Researcher: The target is a bacterial VOC family protein: MAVLNPYLNFQDNCMEAFDFYKSVFGGEFAMLMRFSEMPPEHPCDPSEKDKIMHVALPIGQSVLMGSDSPKEMDKVQTGNNFSISISTDSNGQADEYFKGLSQGGTVIMPMGDAFWGSYFGMCRDKFGVNWMISHDKRSA

The starting binder is an antibody Fv: VH: QVQLQESGAGLVKPSETLSLTCGVAGGSISGYWWSWIRQPPGKGLEWIGEISSSEAAHYNPSLKSRVTISVDTSKSQFSLKLSSVTAADTAVYYCAREDVTEQSPYILAYWGQGTLVTVSS VL: DIQMTQSPSILSASVGDRVTITCRASQSISRNLAWYQQKPGKAPTLVIYDASTLQSGVPSRFSGTESGTEFTLTISSLQPDDFATYYCQQYYSLHWTFGQGTKLEIK

A model of the two together, with the target as the first chain:
């Protein structure tokens, strides 16, 4: 079966971001590779050796992934044209994730009962990533 | 608007459990996070921990092994238990509601009046 | 842990003075800084949040500014009601911490 996994791009703070996500969601990184760890035929610029080439954090059935952008790529910009939506197992888990993700960021819509029947909230985290957190009691 | 009132025993013996309740009036307990903060006499403020109305909780790491915060939404109350107390736990204890700002996460906007708990043999 | 360091610890001033109180964070905390006023025997009350936004009902003589990890509370013309202890607090991390306080005393 195909699975959708979000991939986040950072200018130079991917490790800080993924340490933060690990503190919120728990678990362990399934992959963590720095540019200095690439195969010898792809040498990295010494100034970028500690940047993250790839990191993966499993969250339920999906994997949150990310990397630092190499300097030859376009500058990373944040936007508001998408959000990462997380369906949680309970209102308590939703509150936990939402509180954690919103620390240092912006609460766009506080957690609460939405008109469509879900417990729902929206935030932008301190790295500029937009989140929607929900729990639908009928689907659980 | 929202009114917070701490209650509980003002005197606790060493090694026993400090237990306080915060009553919430003039507003809903649901949809908010609720904090406990303490202040030893003549000293500064220390955040103890917080709880949501859905029972998600976070604690100050220095107190985490001894602290439990709980909520009873049907009574519009949340509570603090601090076990194995010593004289160092003597303080004024405050409860507070966390509000959301437009640009920032939750802040301690509304505080109860505080209650002194003395730990003494 | 994010440490918040206030200065001065005690500030003596007269009615009408312009006073400033400084708070430094041990790391960047963005604008996630609040200022509280506490009078003897009373609970703290929120004065400023988001580094510079006045809480509803707070007189306009209070203001807050930031530069990097340094935050400043200013009272432009001190009134008798302003003699109190002031605390800063960061809410950038899940472990909220306060500065040690600045007691503002009448000279």
């Amino acid at each position: 079966m195909a699975v959708l996994n979000p991939y986040l791009n950072f200018q130079d703070n991917c490790m800080e971001a993924f340490d933060f996500y690990k503190s919120v969601f728990g678990g362990e990184f399934a992959m963590l590779m720095r540019f200095s760890e690439m195969p010898p035929e792809h040498p990295c610029d010494p100034s970028e050796k500690d940047k993250i080439m790839h990191v993966a954090l499993p969250i339920g059935q999906s994997v949150l992934m990310g990397s630092d952008s190499p300097k030859e790529m376009d500058k990373v910009q944040t936007g508001n044209n998408f959000s990462i939506s997380i369906s949680t197992d309970s209102n308590g888990q939703a509150d936990e994730y939402f509180k954690g993700l919103s620390q240092g960021g912006t609460v766009i819509m506080p957690m609460g009962d939405a008109f469509w029947g879900s417990y729902f909230g929206m935030c932008r985290d301190k790295f500029g990533v937009n989140w929607m957190i929900s729990h639908d009691k009928r689907s659980a | 608007q929202v009114q917070l009132q701490e209650s509980g025993a003002g005197l606790v013996k060493p090694s026993e459990t400090l237990s306080l309740t915060c009553g919430v009036a003039g507003g809903s307990i649901s949809g908010y996070w609720w904090s406990w903060i303490r202040q030893p006499p003549g000293k500064g403020l220390e955040w103890i921990g917080e709880i949501s109305s859905s029972e998600a909780a976070h604690y100050n790491p220095s107190l985490k092994s001894r602290v439990t915060i709980s909520v009873d939404t049907s009574k519009s109350q949340f509570s603090l238990k601090l076990s194995s107390v010593t004289a160092a736990d003597t303080a004024v204890y405050y409860c507070a509601r966390e509000d959301v700002t437009e640009q920032s996460p939750y802040i301690l906007a509304y505080w109860g009046q505080g209650t002194l708990v003395t730990v003494s043999s | 842990d994010i440490q918040m360091t206030q200065s001065p610890s005690i500030l003596s001033a007269s009615v009408g003075d312009r006073v400033t109180i400084t708070c430094r964070a041990s790391q960047s905390i963005s604008r996630n800084l609040a200022w509280y006023q506490q009078k003897p025997g009373k609970a703290p009350t929120l004065v400023i949040y988001d580094a510079s936004t006045l809480q509803s009902g707070v007189p306009s003589r209070f203001s807050g500014t930031e530069s990097g990890t340094e935050f400043t509370l200013t009272i432009s013309s001190l009134q008798p009601d302003d003699f109190a202890t002031y605390y800063c607090q960061q809410y950038y991390s899940l472990h909220w911490t306060f500065g040690q306080g600045t007691k503002l005393e009448i000279k």

Where do they meet?

Modeller: All structures and binding effects here are predictions from computer-built interfaces, not measurements. Numbering is sequential along each chain; binder residues carry VH or VL, and the rest are the target's. The site centres on a helix bearing D95, E96 and K99, plus the following loop and strand. VH E50 and VH E98 form salt bridges with K99.

Researcher: Is binding gained or reduced with VL Y92A?

Modeller: Greatly reduced, by prediction. This CDR-L3 tyrosine rests against G104 and K126. Alanine leaves no reliable pose, suggesting that the ring's packing matters.

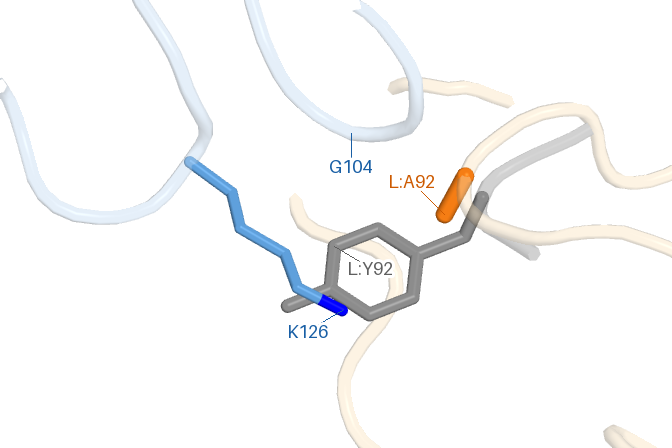
VL Y92A on the parent's pose, with the old side chain gray, the new one orange, and target G104 and K126 blue. These views use one predicted model apiece and draw its polar contacts as dashes; only those that persist from model to model count as bonds in the text.

Researcher: Would the VH W33K variant bind less well than the parent sequence?

Modeller: Yes, far less well in the prediction. The CDR-H1 tryptophan covers D95 and K99. Lysine gives no dependable pose; it probably sacrifices that broad surface while bringing positive charge near K99.

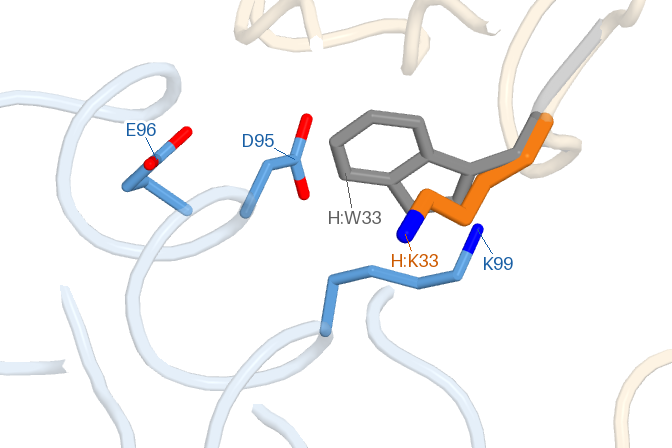
VH W33K on the parent's pose, beside target D95, E96 and K99.

Researcher: Tell me plainly whether VH A57N with VL Y92D helps or harms binding.

Modeller: It harms predicted binding severely. VH A57, in CDR-H2, only grazes E96, whereas VL Y92 packs against the target. The variant's placement is uncertain. Losing the ring again is a plausible cause, but neither replacement is isolated.

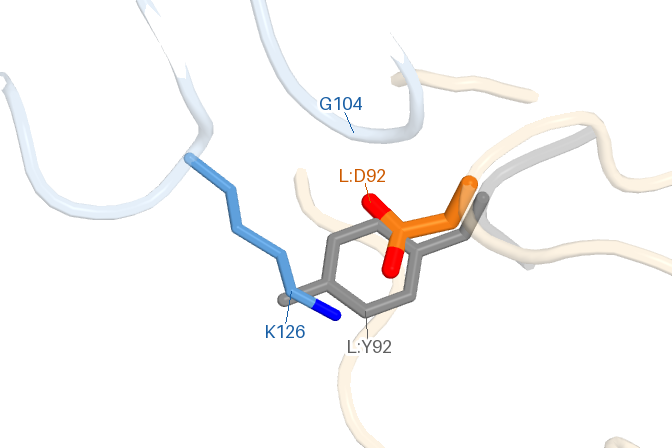
VL Y92D on the parent's pose, beside target G104 and K126.

Researcher: Does the antibody bind better with VH E102M and VH P105Y?

Modeller: No, it is predicted to bind worse. In CDR-H3, VH E102 skims T106 and V107, and VH P105 sits against S102. Proline may hold the loop's shape, but without a trustworthy new pose, contacts cannot assign blame.

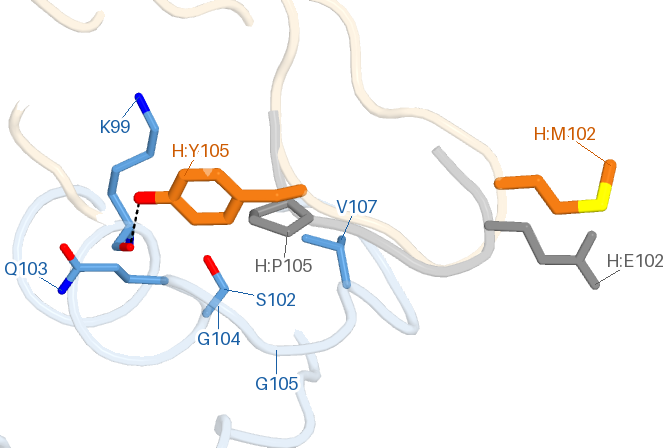
VH P105Y and VH E102M, with target K99, S102 to G105, and V107.

Researcher: Would VH E50Y help or hurt the interaction?

Modeller: The model says it would hurt badly. This CDR-H2 glutamate pairs with K99, and no convincing pose emerges with tyrosine. A bulky, neutral ring cannot supply the salt bridge, which likely explains the loss.

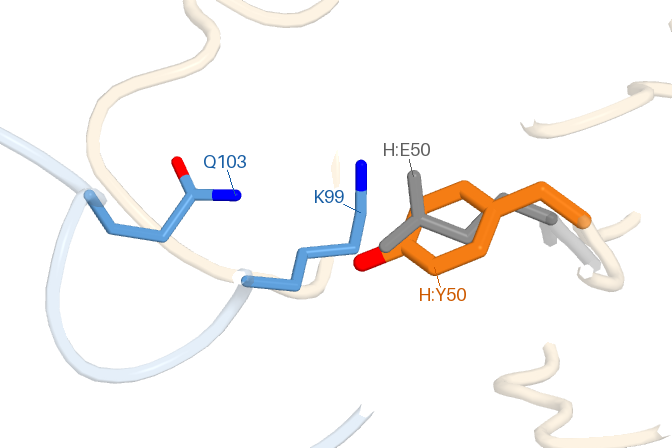
VH E50Y with target K99 and Q103.

Researcher: Does VH S104R bring stronger binding than the parent sequence?

Modeller: No, computed binding roughly matches it. Either CDR-H3 side chain only brushes V107. Nearby, VH V100 gains packing with P110 and VH Q103 a backbone hydrogen bond with V107, without evident benefit. Serine stays.

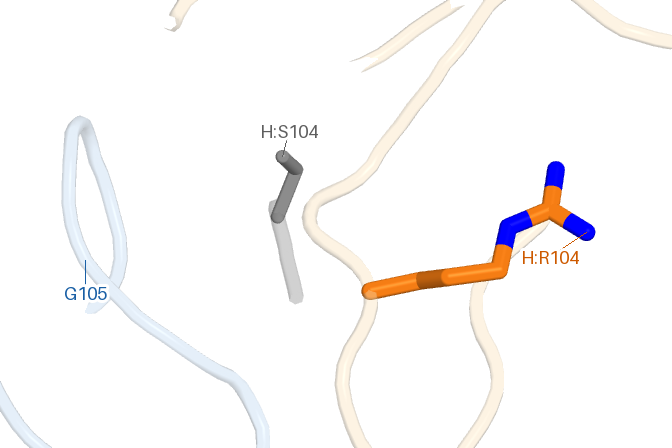
VH S104R with target G105.

Researcher: Is binding gained or reduced with VH W33E?

Modeller: Predicted binding is sharply reduced. The ring over D95 and K99 is gone, and the pose is unresolved. Since both charges fail here, the missing aromatic surface is the likelier cause.

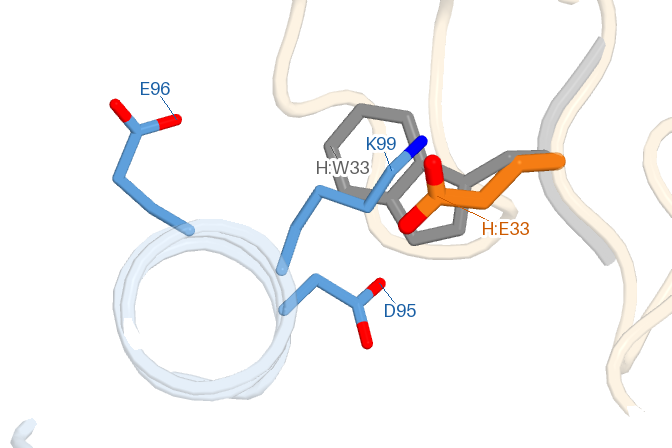
VH W33E on the parent's pose, beside target D95, E96 and K99.

Researcher: Would a variant with VH A57T and VL W96Y bind less well than the parent sequence?

Modeller: No, it is expected to bind better, and both replacements carry forward. VH position 57 still hardly reaches E96. In CDR-L3, tryptophan only grazes K99 and Q103, while tyrosine hydrogen-bonds to K99. Its hydroxyl may suit that charged neighbour, though the pair shares the credit.

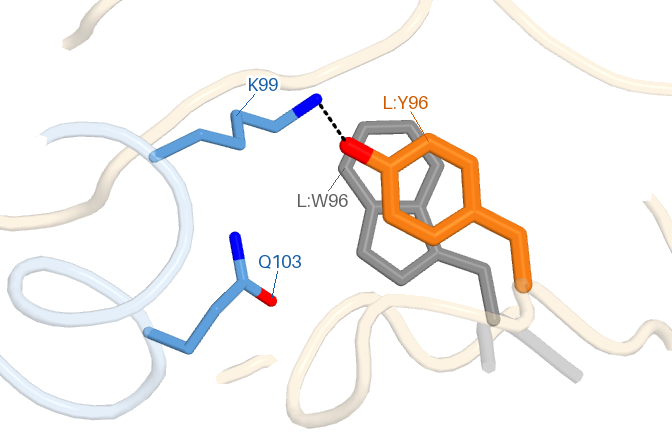
VL W96Y with target K99 and Q103.

Researcher: Tell me plainly whether VH T101I helps or harms.

Modeller: It helps predicted binding and joins the parent sequence. Neither residue at this CDR-H3 position keeps steady contact with the target. Elsewhere, VH Q103 gains packing with V107 and VH Y106 with F98, while VL Y96 loses its hydrogen bond to K99. Isoleucine may act indirectly by reshaping the loop.

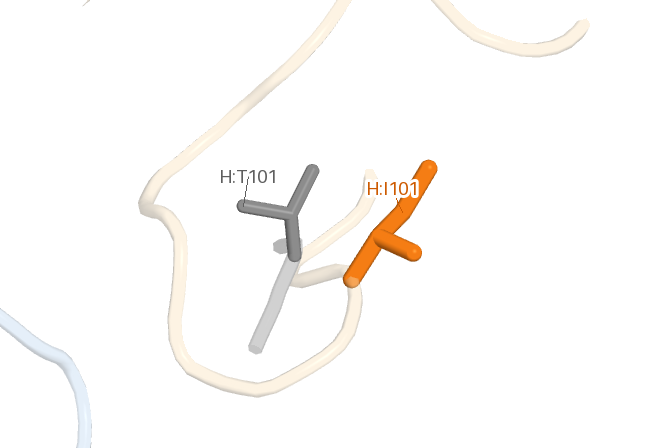
VH T101I, with no target residue near enough to draw.

Researcher: Does the antibody bind better with VH V100A and VL L94I?

Modeller: No, modelled binding is worse. In CDR-H3, alanine keeps valine's contact with V107 but loses P110. In CDR-L3, isoleucine still meets Q103 but loses leucine's packing with K99 and backbone hydrogen bond to Q103. New packing of VH Q103 against T106 and I108 apparently fails to compensate. Either replacement could be responsible.

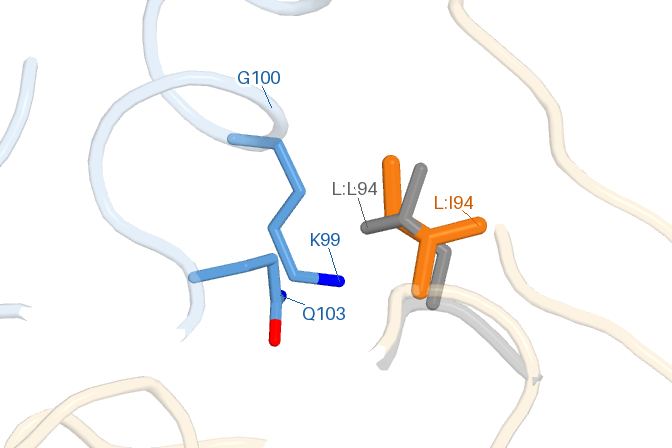
VL L94I with target K99, G100 and Q103.

Researcher: Would VH G31W with VH W33K help or hurt?

Modeller: It would hurt greatly, the prediction says. VH G31, in CDR-H1, scarcely reaches M111, and the variant cannot be placed with confidence. VH W33K is very damaging alone, and a tryptophan two positions away does not rescue it.

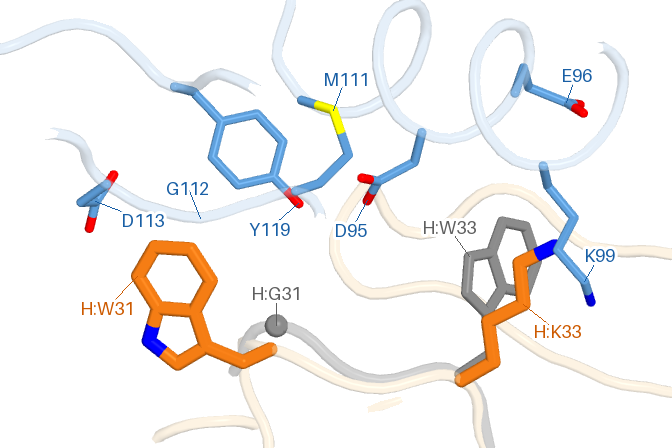
VH W33K and VH G31W on the parent's pose, with target residues including D95, K99, M111 and Y119.

Researcher: Does VH T57K bring stronger binding than the parent sequence?

Modeller: No, expected binding is about level, so threonine stays. Lysine might seem a partner for acidic E96, but like threonine it makes only glancing contact, with no salt bridge.

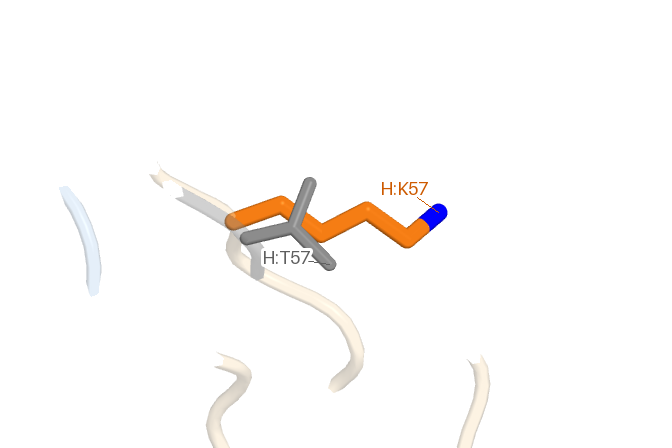
VH T57K, with no target residue near enough to draw.

Researcher: Is binding gained or reduced with VL N32Y?

Modeller: Neither; the prediction is essentially unchanged, and asparagine stays. This CDR-L1 residue brushes G104, whereas tyrosine lies against G104 and G105 and hydrogen-bonds to their backbones. The contacts do not explain why that brings no gain.

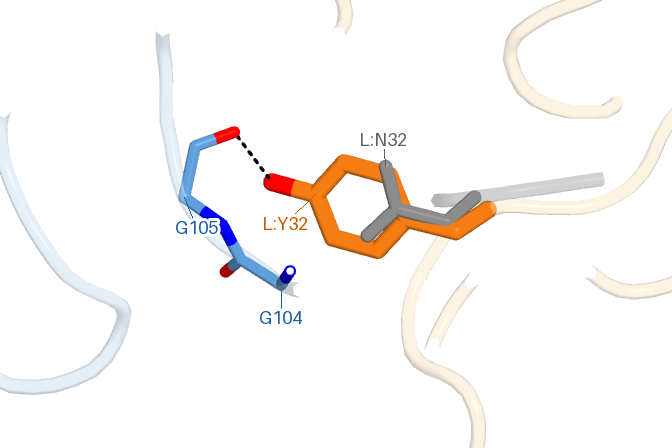
VL N32Y with target G104 and G105.

Researcher: Would the VH S52R variant bind less well than the parent sequence?

Modeller: No, it is predicted to bind better, and the replacement is kept. The CDR-H2 serine touches and hydrogen-bonds to D95. Arginine retains the packing, forms a salt bridge with D95, and hydrogen-bonds to Y119 and the M111 backbone. Its charge and reach probably suit this acidic spot.

Elsewhere, VH A56 gains contact with G92, VH Q103 meets T106, and VH P105 makes a backbone hydrogen bond to target Q103. VH Y106 leaves F98, and VL Y92 loses a hydrogen bond to K126.

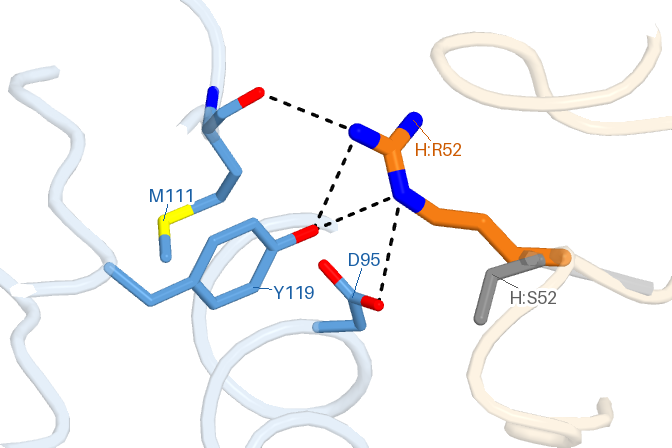
VH S52R with target D95, M111 and Y119.

Researcher: Which sequence ranks highest overall?

Modeller: The one carrying VH S52R, VH A57T, VH T101I and VL W96Y, with a confidently modelled interface and far better predicted binding than the start: VH: QVQLQESGAGLVKPSETLSLTCGVAGGSISGYWWSWIRQPPGKGLEWIGEIRSSEATHYNPSLKSRVTISVDTSKSQFSLKLSSVTAADTAVYYCAREDVIEQSPYILAYWGQGTLVTVSS VL: DIQMTQSPSILSASVGDRVTITCRASQSISRNLAWYQQKPGKAPTLVIYDASTLQSGVPSRFSGTESGTEFTLTISSLQPDDFATYYCQQYYSLHYTFGQGTKLEIK

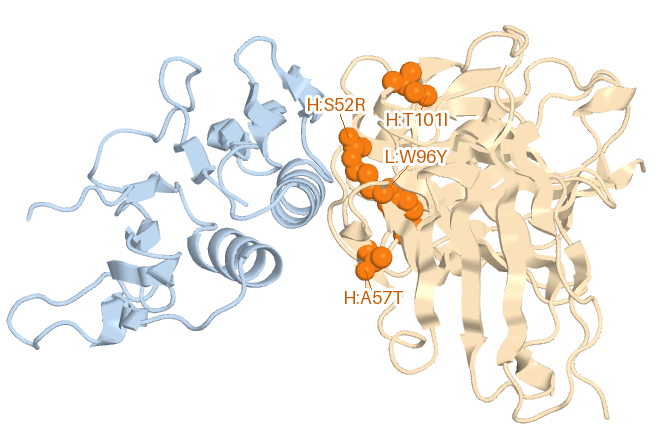
The whole complex, with the target pale blue, the binder pale orange, and side chains differing from the start as orange spheres.

Researcher: What does this target want from a binder?

Modeller: The predictions favor surrounding K99 with acids at VH E50 and VH E98, packing surfaces at VH W33, VH Y106 and VL L94, and probably a hydroxyl at VL Y96. They favor a long, positive side chain at VH R52 for D95, and an aromatic ring at VL Y92 against G104 and K126. Along the strand, VH V100 and VH Q103 meet V107, perhaps supported indirectly by hydrophobic VH I101.

They disfavor either charge in place of VH W33, tyrosine in place of VH E50, and removing the ring of VL Y92. The pairings of VH E102M with VH P105Y and VH V100A with VL L94I also lower predicted binding. Positive charge at the fringe, at VH positions 57 or 104, and extra contacts from VL position 32 offer no clear computed gain.